The target is the protein component of ribonuclease P from Planctomycetales.

Target sequence: MATKEQRSTECCWIAMNSPPITTHRFGFDRRKRLRTREDFARVYQARIVKRAGPLRVYGKPNDCGYGRLGLSVSARVGNAVTRNKVKRMLRESFRLLQHDLPNGYDWIVVVSRHEPLELADYQRLLMSATQQLERQWNRAGS

Starting binder sequence: SDIFDKLKNIDDENVEEVFKELQKELEKYEDDDEKKDELLERFKKLVKSSPKLKRIVRKMIKDPKLKIYLIILFLMGPGDPEAFEEFKKELLN

Predicted complex (target, then binder):
Amino acid sequence: MATKEQRSTECCWIAMNSPPITTHRFGFDRRKRLRTREDFARVYQARIVKRAGPLRVYGKPNDCGYGRLGLSVSARVGNAVTRNKVKRMLRESFRLLQHDLPNGYDWIVVVSRHEPLELADYQRLLMSATQQLERQWNRAGS
Amino acid sequence: SDIFDKLKNIDDENVEEVFKELQKELEKYEDDDEKKDELLERFKKLVKSSPKLKRIVRKMIKDPKLKIYLIILFLMGPGDPEAFEEFKKELLN
Repeated sequence: MATKEQRSTECCWIAMNSPPITTHRFGFDRRKRLRTREDFARVYQARIVKRAGPLRVYGKPNDCGYGRLGLSVSARVGNAVTRNKVKRMLRESFRLLQHDLPNGYDWIVVVSRHEPLELADYQRLLMSATQQLERQWNRAGS
Repeated sequence: SDIFDKLKNIDDENVEEVFKELQKELEKYEDDDEKKDELLERFKKLVKSSPKLKRIVRKMIKDPKLKIYLIILFLMGPGDPEAFEEFKKELLN
């Protein structure tokens, strides 16, 4: 028996070998993205979700020690350019909130039809939903 | 080979593998919603025009173990909960 623990190679290995959390155009944002089918399924199947305006936020604790964000923006929000703008604003909101959001969660943010909002509005909605999710997970773990 | 050729030749034994590959194709285009829209629309058109694929997708909708592959496909695509429900309605009509 060579090791006593199994580790998630996608999450833990990336976190251990990544540079410090800083704003950088290369690579750093990638580790904060929830990207694979397996990760989306794991978070979705937990069935823990909260709504804040046009956002439905799924959340589940992870093994990484930092937050990761998956985005799913409805085609009814607008064309691809508009949807990419909303994605960028949500990623920026997440980045700006990273020290205030619950630690070590994977999030899927599903965005329904709405007129695109200001950055501060997305921040407020994300905080509301993620705090409710953390409280629900804390009650389940108590 | 092309993922849509694999979808056209899908059967009960390879359904999970083929849908995993389609989902991996969407992973390549995380920030390219135009390409993701194109891929999902091509998939929907193929489902309507291919009796074999339509039968398999109808079976997937009814089987919770397989339904998750469709749900994740739509979440990684345009992410519209109404789009998945609309797709189900159109398929079952």

All structures and changes in binding described here come from computer predictions, not from laboratory measurements.

## Design 1: Lys36Met

Lys36Met, in the binder's third helix, weakens predicted binding. The lysine sits near a like charge, target Lys87, while methionine makes no steady contact. Removing that repulsion might seem useful, but binder Asp33 loses its salt bridge to target Arg83 and binder Glu30 loses some contacts, which may outweigh any relief.

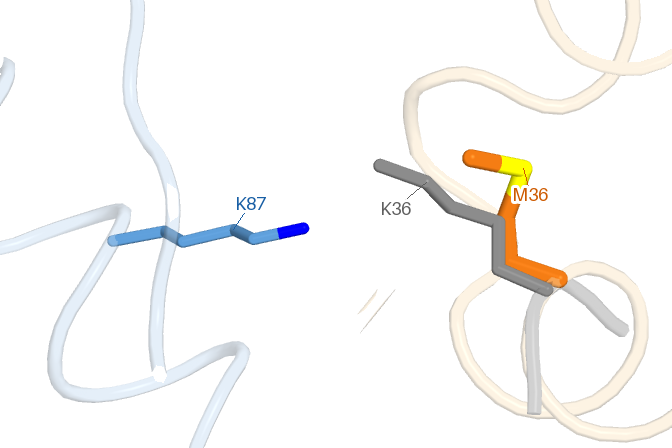
Lys36Met beside target Lys87, with the old side chain gray, the new one orange and the target blue. Throughout, dashed lines are the polar contacts of just the one model drawn; some don't hold up in repeat predictions, and the text doesn't count them.

## Design 2: Asp31Arg

With Asp31Arg, the binder ranks worse. This loop aspartate forms salt bridges with target Arg33 and Arg91. Arginine gives up both and lies against another positive residue, target Arg30, while binder Glu30 also loses its bridge to Arg91. The reversed charge probably suits this basic patch poorly.

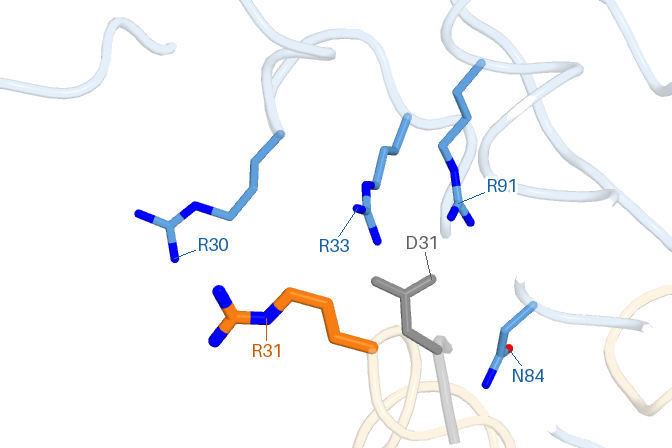
Asp31Arg with target Arg30, Arg33, Asn84 and Arg91.

## Design 3: Asp80Ser

Asp80Ser, in the sixth helix, improves predicted binding. Aspartate hydrogen-bonds to target Ser74 and pairs with Arg76, whereas serine only grazes the surface. Binder Leu75, however, gains packing against target Phe40, Ser72 and Ile108, so the smaller residue may let it settle more closely. The edit joins the parent sequence.

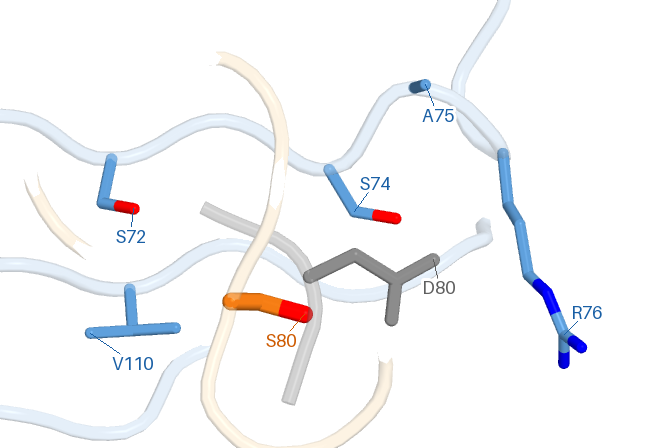
Asp80Ser near target Ser72, Ser74, Arg76 and Val110.

## Design 4: Gln23Ser and Glu27Ala

Gln23Ser and Glu27Ala, both in the second helix, give what is expected to be a stronger binder. Serine rests against target Arg37, as glutamine does. Alanine gives up the glutamate's contacts with target Thr36 and the Arg37 backbone, but also removes a negative charge near target Glu38. Binder Tyr69 now packs against Arg37. Less repulsion or less bulk could explain the gain, though neither edit is tested alone. Both enter the parent sequence.

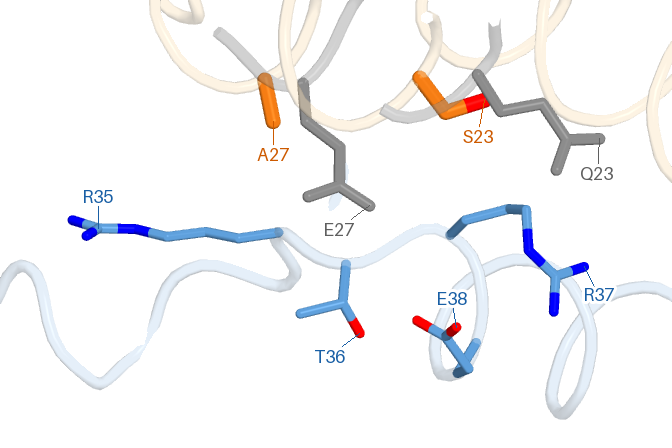
Gln23Ser and Glu27Ala along target Arg35, Thr36, Arg37 and Glu38.

## Design 5: Asp33Gln

Asp33Gln, in the third helix, makes the design less likely to bind, by the model. Aspartate forms salt bridges with target Arg83 and Lys87. Glutamine still touches Arg83 and hydrogen-bonds to Lys87, but these neutral contacts seem a poor substitute for paired charges.

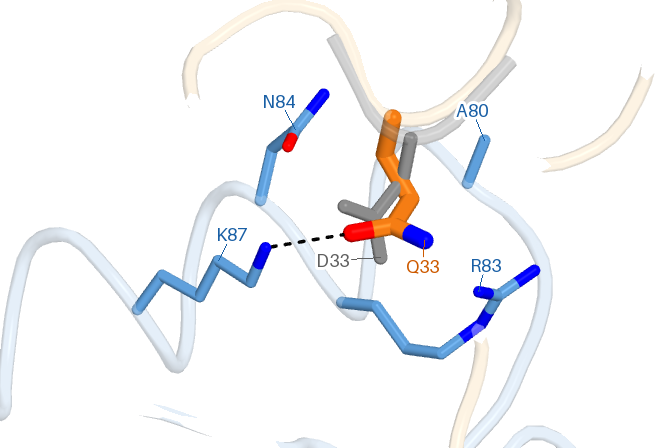
Asp33Gln among target Ala80, Arg83, Asn84 and Lys87.

## Design 6: Glu30Thr and Glu34Lys

Predicted binding is greatly reduced by Glu30Thr with Glu34Lys. In its loop, binder Glu30 bridges to target Arg33, Arg35 and Arg91, and threonine keeps none of these pairings. Binder Glu34 only brushes target Ala80, and lysine finds no steady partner. The lost bridges are a likely cause, though adding positive charge near a basic surface may contribute.

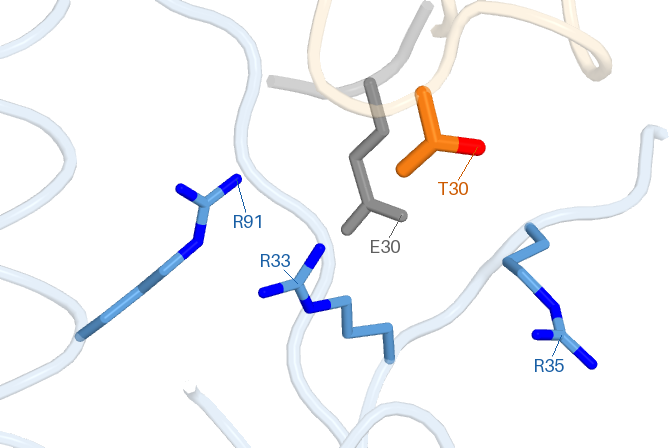
Glu30Thr facing target Arg33, Arg35 and Arg91.

## Design 7: Leu75Asn

Leu75Asn, in the fifth helix, ranks far worse than the parent sequence. Leucine nestles against target Phe40, Tyr44, Ser72 and Ile108. With asparagine, the model cannot place the binder reliably, suggesting that this largely hydrophobic site needs a nonpolar partner.

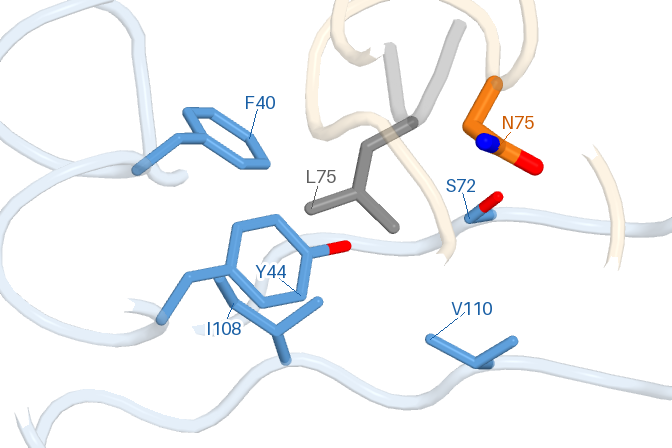
Leu75Asn with target Phe40, Tyr44, Ser72 and Ile108.

## Design 8: Glu30Asp and Gly79Leu

The loop edits Glu30Asp and Gly79Leu make predicted binding much weaker. The shorter acid keeps its bridges to target Arg33 and Arg91 but loses Arg35. Leucine replaces a glycine that skims target Val73 to Ala75, and its backbone hydrogen-bonds to target Ser72. Either lost reach or a less adaptable loop could be responsible.

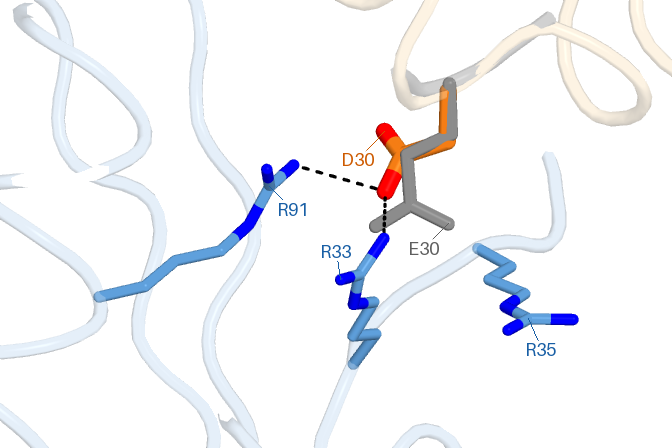
Glu30Asp beside target Arg33, Arg35 and Arg91.

## Design 9: Ile71Tyr and Ile72Phe

Combining Ile71Tyr and Ile72Phe in the fifth helix yields a far weaker binder in the prediction. Both isoleucines lie against target Tyr44, and Ile72 also meets Arg37, Phe40 and Ala41. The variant has no dependable docking position, perhaps because one or both rings are too bulky for this surface.

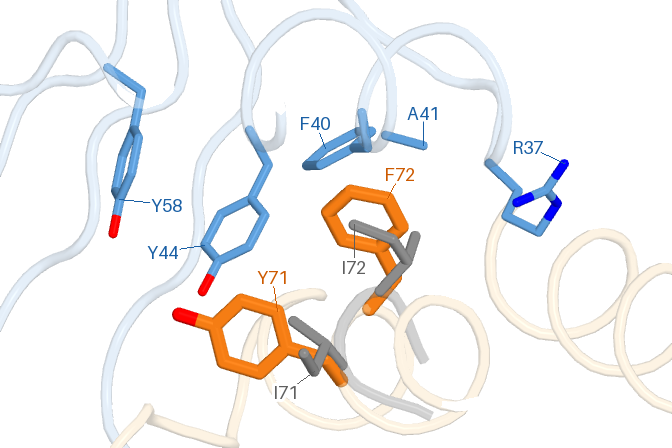
Ile71Tyr and Ile72Phe, overlaid on the parent pose, near target Arg37, Phe40, Ala41 and Tyr44.

## Design 10: Ser23Gln and Ala27Val

With Ser23Gln and Ala27Val, the design ranks much worse. Glutamine adds a hydrogen bond to target Arg37, and valine packs against target Arg35, which alanine hardly reaches. These added contacts do not explain the decline, although it fits a preference for small residues on this face of the second helix.

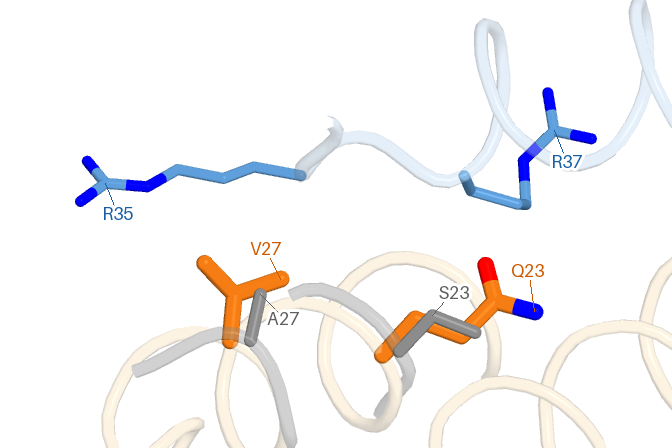
Ser23Gln and Ala27Val next to target Arg35 and Arg37.

## Design 11: Asp37Lys and Met76Glu

Asp37Lys together with Met76Glu leaves the design far less likely to bind, by the model. In the parent sequence, Asp37 of the third helix pairs with target Arg83, and Met76 of the fifth covers target Thr36, Arg37 and Phe40. The variant's placement is uncertain. Either the reversed charge or an acid at a nonpolar contact could account for this.

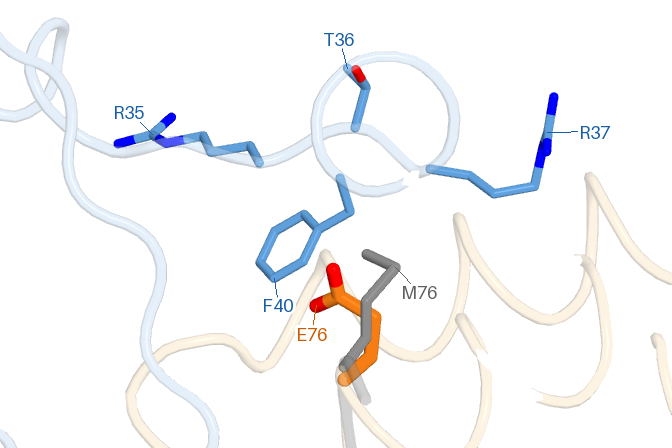
Met76Glu, superposed on the parent pose, with target Thr36, Arg37 and Phe40.

## Design 12: Leu75Arg

Leu75Arg sharply reduces predicted binding. It puts a long, charged side chain where leucine meets target Phe40, Tyr44 and Ile108, and no reliable complex emerges. As with asparagine, the likely problem is a polar group in a hydrophobic site.

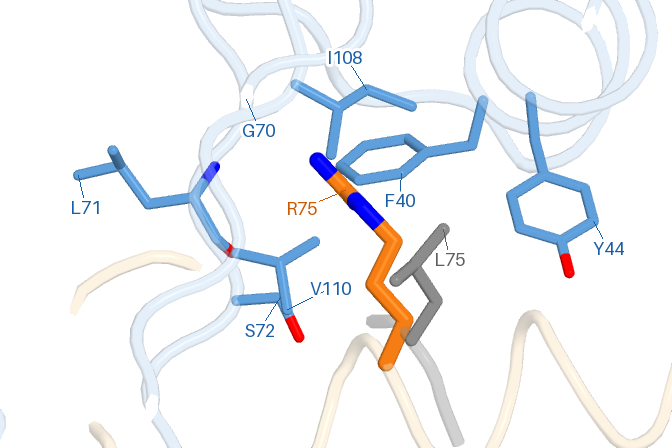
Leu75Arg, overlaid on the parent pose, among target Phe40, Tyr44, Ser72 and Ile108.

## Design 13: Ser23Gln and Ile72Asp

The pairing of Ser23Gln and Ile72Asp is expected to be a much weaker binder. Both original residues touch target Arg37, and the variant's position cannot be trusted. Aspartate is probably a poor replacement for isoleucine against target Phe40, Ala41 and Tyr44, though the glutamine may share the blame.

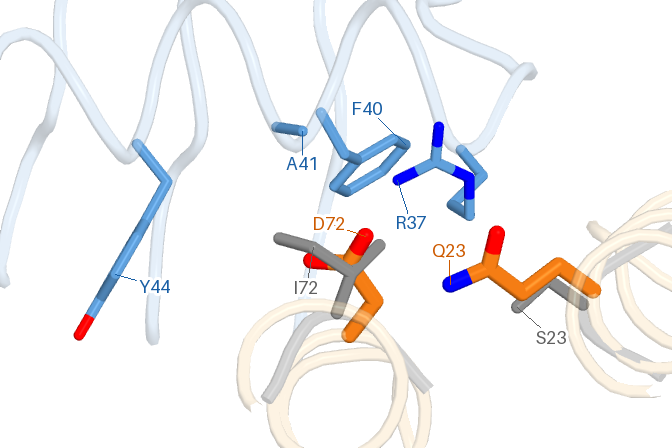
Ser23Gln and Ile72Asp, placed on the parent pose, by target Arg37, Phe40, Ala41 and Tyr44.

## Design 14: Gly79Tyr

Predicted binding is weaker with Gly79Tyr. Glycine makes only glancing contact, whereas tyrosine packs against target Val110, and binder Pro78 gains contact with target Ala75. The contacts offer no clear explanation, but the loop may rely on glycine's backbone freedom, which would also fit the design carrying Gly79Leu.

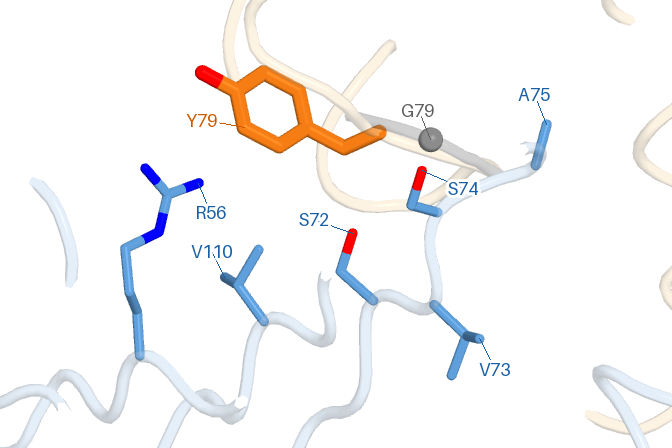
Gly79Tyr near target Val73, Ser74, Ala75 and Val110.

## Design 15: Asp31Glu and Asp32Leu

Asp31Glu with Asp32Leu ranks far worse. In the parent loop, Asp31 bridges to target Arg33 and Arg91, while Asp32 just grazes target Asn84. The model finds no convincing placement for the variant. A longer acid at one position or a lost charge at the other may unsettle the loop.

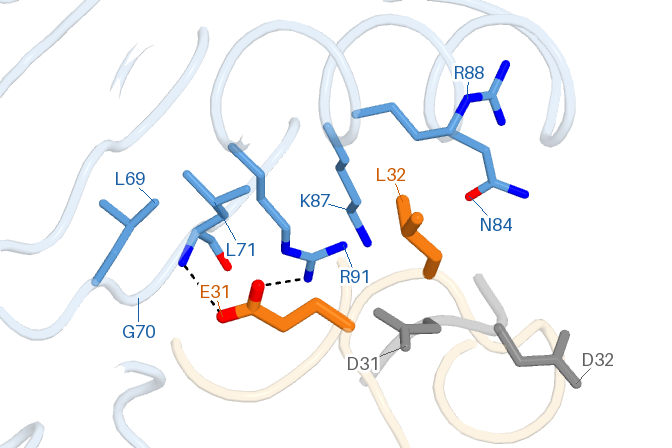
Asp31Glu and Asp32Leu with target Asn84, Lys87, Arg88 and Arg91.

## Design 16: Asp32Thr

Asp32Thr reduces predicted binding. Old and new residues alike make only faint contact with target Asn84, so direct contacts do not account for the result. The aspartate may support the loop's shape or add to its attraction to the basic surface.

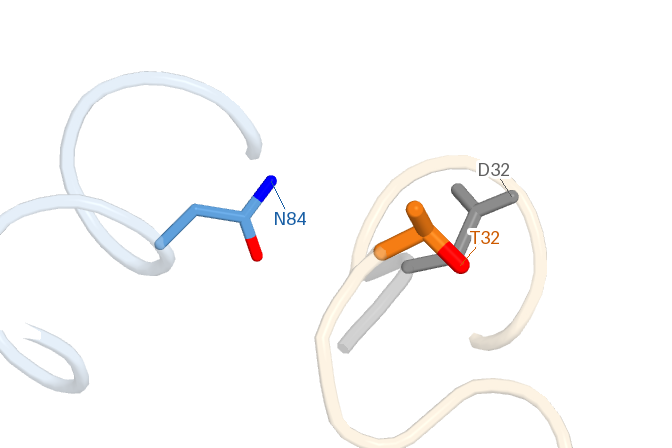
Asp32Thr beside target Asn84.

## Design 17: Asp33Glu and Ser80Asp

With Asp33Glu and Ser80Asp, predicted binding is essentially unchanged. Glutamate keeps the salt bridges to target Arg83 and Lys87 and packs more widely, while the restored aspartate rests on target Ser74. Since serine ranked better at binder position 80 earlier, the two effects may offset each other. Neither edit is kept.

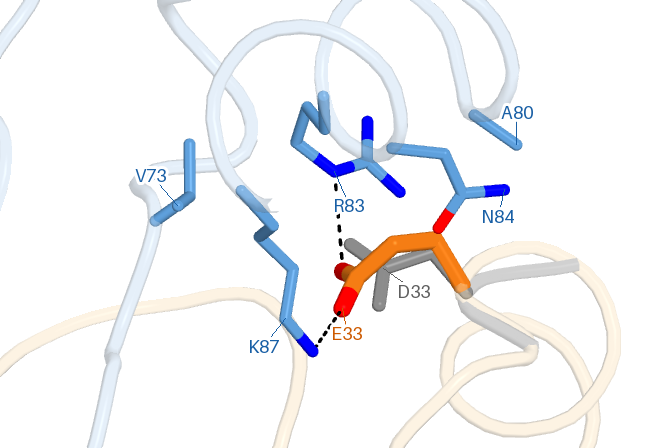
Asp33Glu among target Ala80, Arg83, Asn84 and Lys87.

## Design 18: Asp33Thr and Ile72Ser

Asp33Thr and Ile72Ser make the design much less likely to bind, by the model. Threonine hydrogen-bonds to target Asn84 and Lys87 but forms no salt bridges. Serine still touches target Arg37 but loses isoleucine's packing on Phe40, Ala41 and Tyr44. Both losses plausibly matter.

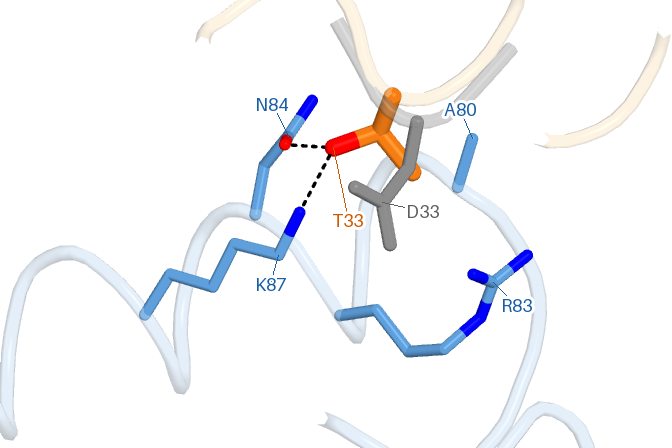
Asp33Thr with target Ala80, Arg83, Asn84 and Lys87.

## What the predictions favor

The best design overall is design 4, which carries Gln23Ser, Glu27Ala and Asp80Ser. It ranks better than the starting binder and has a confidently predicted interface.

Final sequence: SDIFDKLKNIDDENVEEVFKELSKELAKYEDDDEKKDELLERFKKLVKSSPKLKRIVRKMIKDPKLKIYLIILFLMGPGSPEAFEEFKKELLN

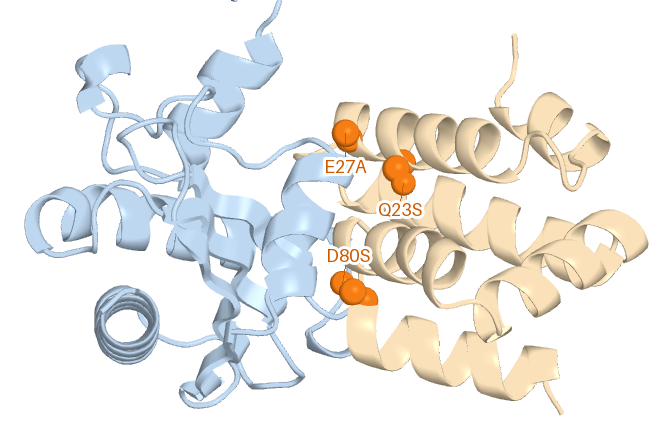
The whole final complex, with the target pale blue, the binder pale orange and side chains that differ from the start as orange spheres.

The predictions favor a binder that meets two kinds of surface. The target's basic patch calls for acids: binder Glu30 and Asp31 against Arg33, Arg35 and Arg91, and binder Asp33 and Asp37 against Arg83 and Lys87. Position 33 appears to accept glutamate too, and Asp32 is worth keeping despite its slight contact. The hydrophobic patch around target Phe40, Tyr44 and Ile108 calls for medium-sized nonpolar side chains, supplied by binder Ile71, Ile72, Leu75 and Met76. Leu75 has the clearest support, since the others were changed only in pairs.

Around these contacts, the model prefers small binder residues at 23, 27 and 80, glycine at 79 and lysine over methionine at 36. It disfavors neutralizing or reversing the interface acids, placing polar groups on the hydrophobic patch, and adding bulk merely to gain contacts.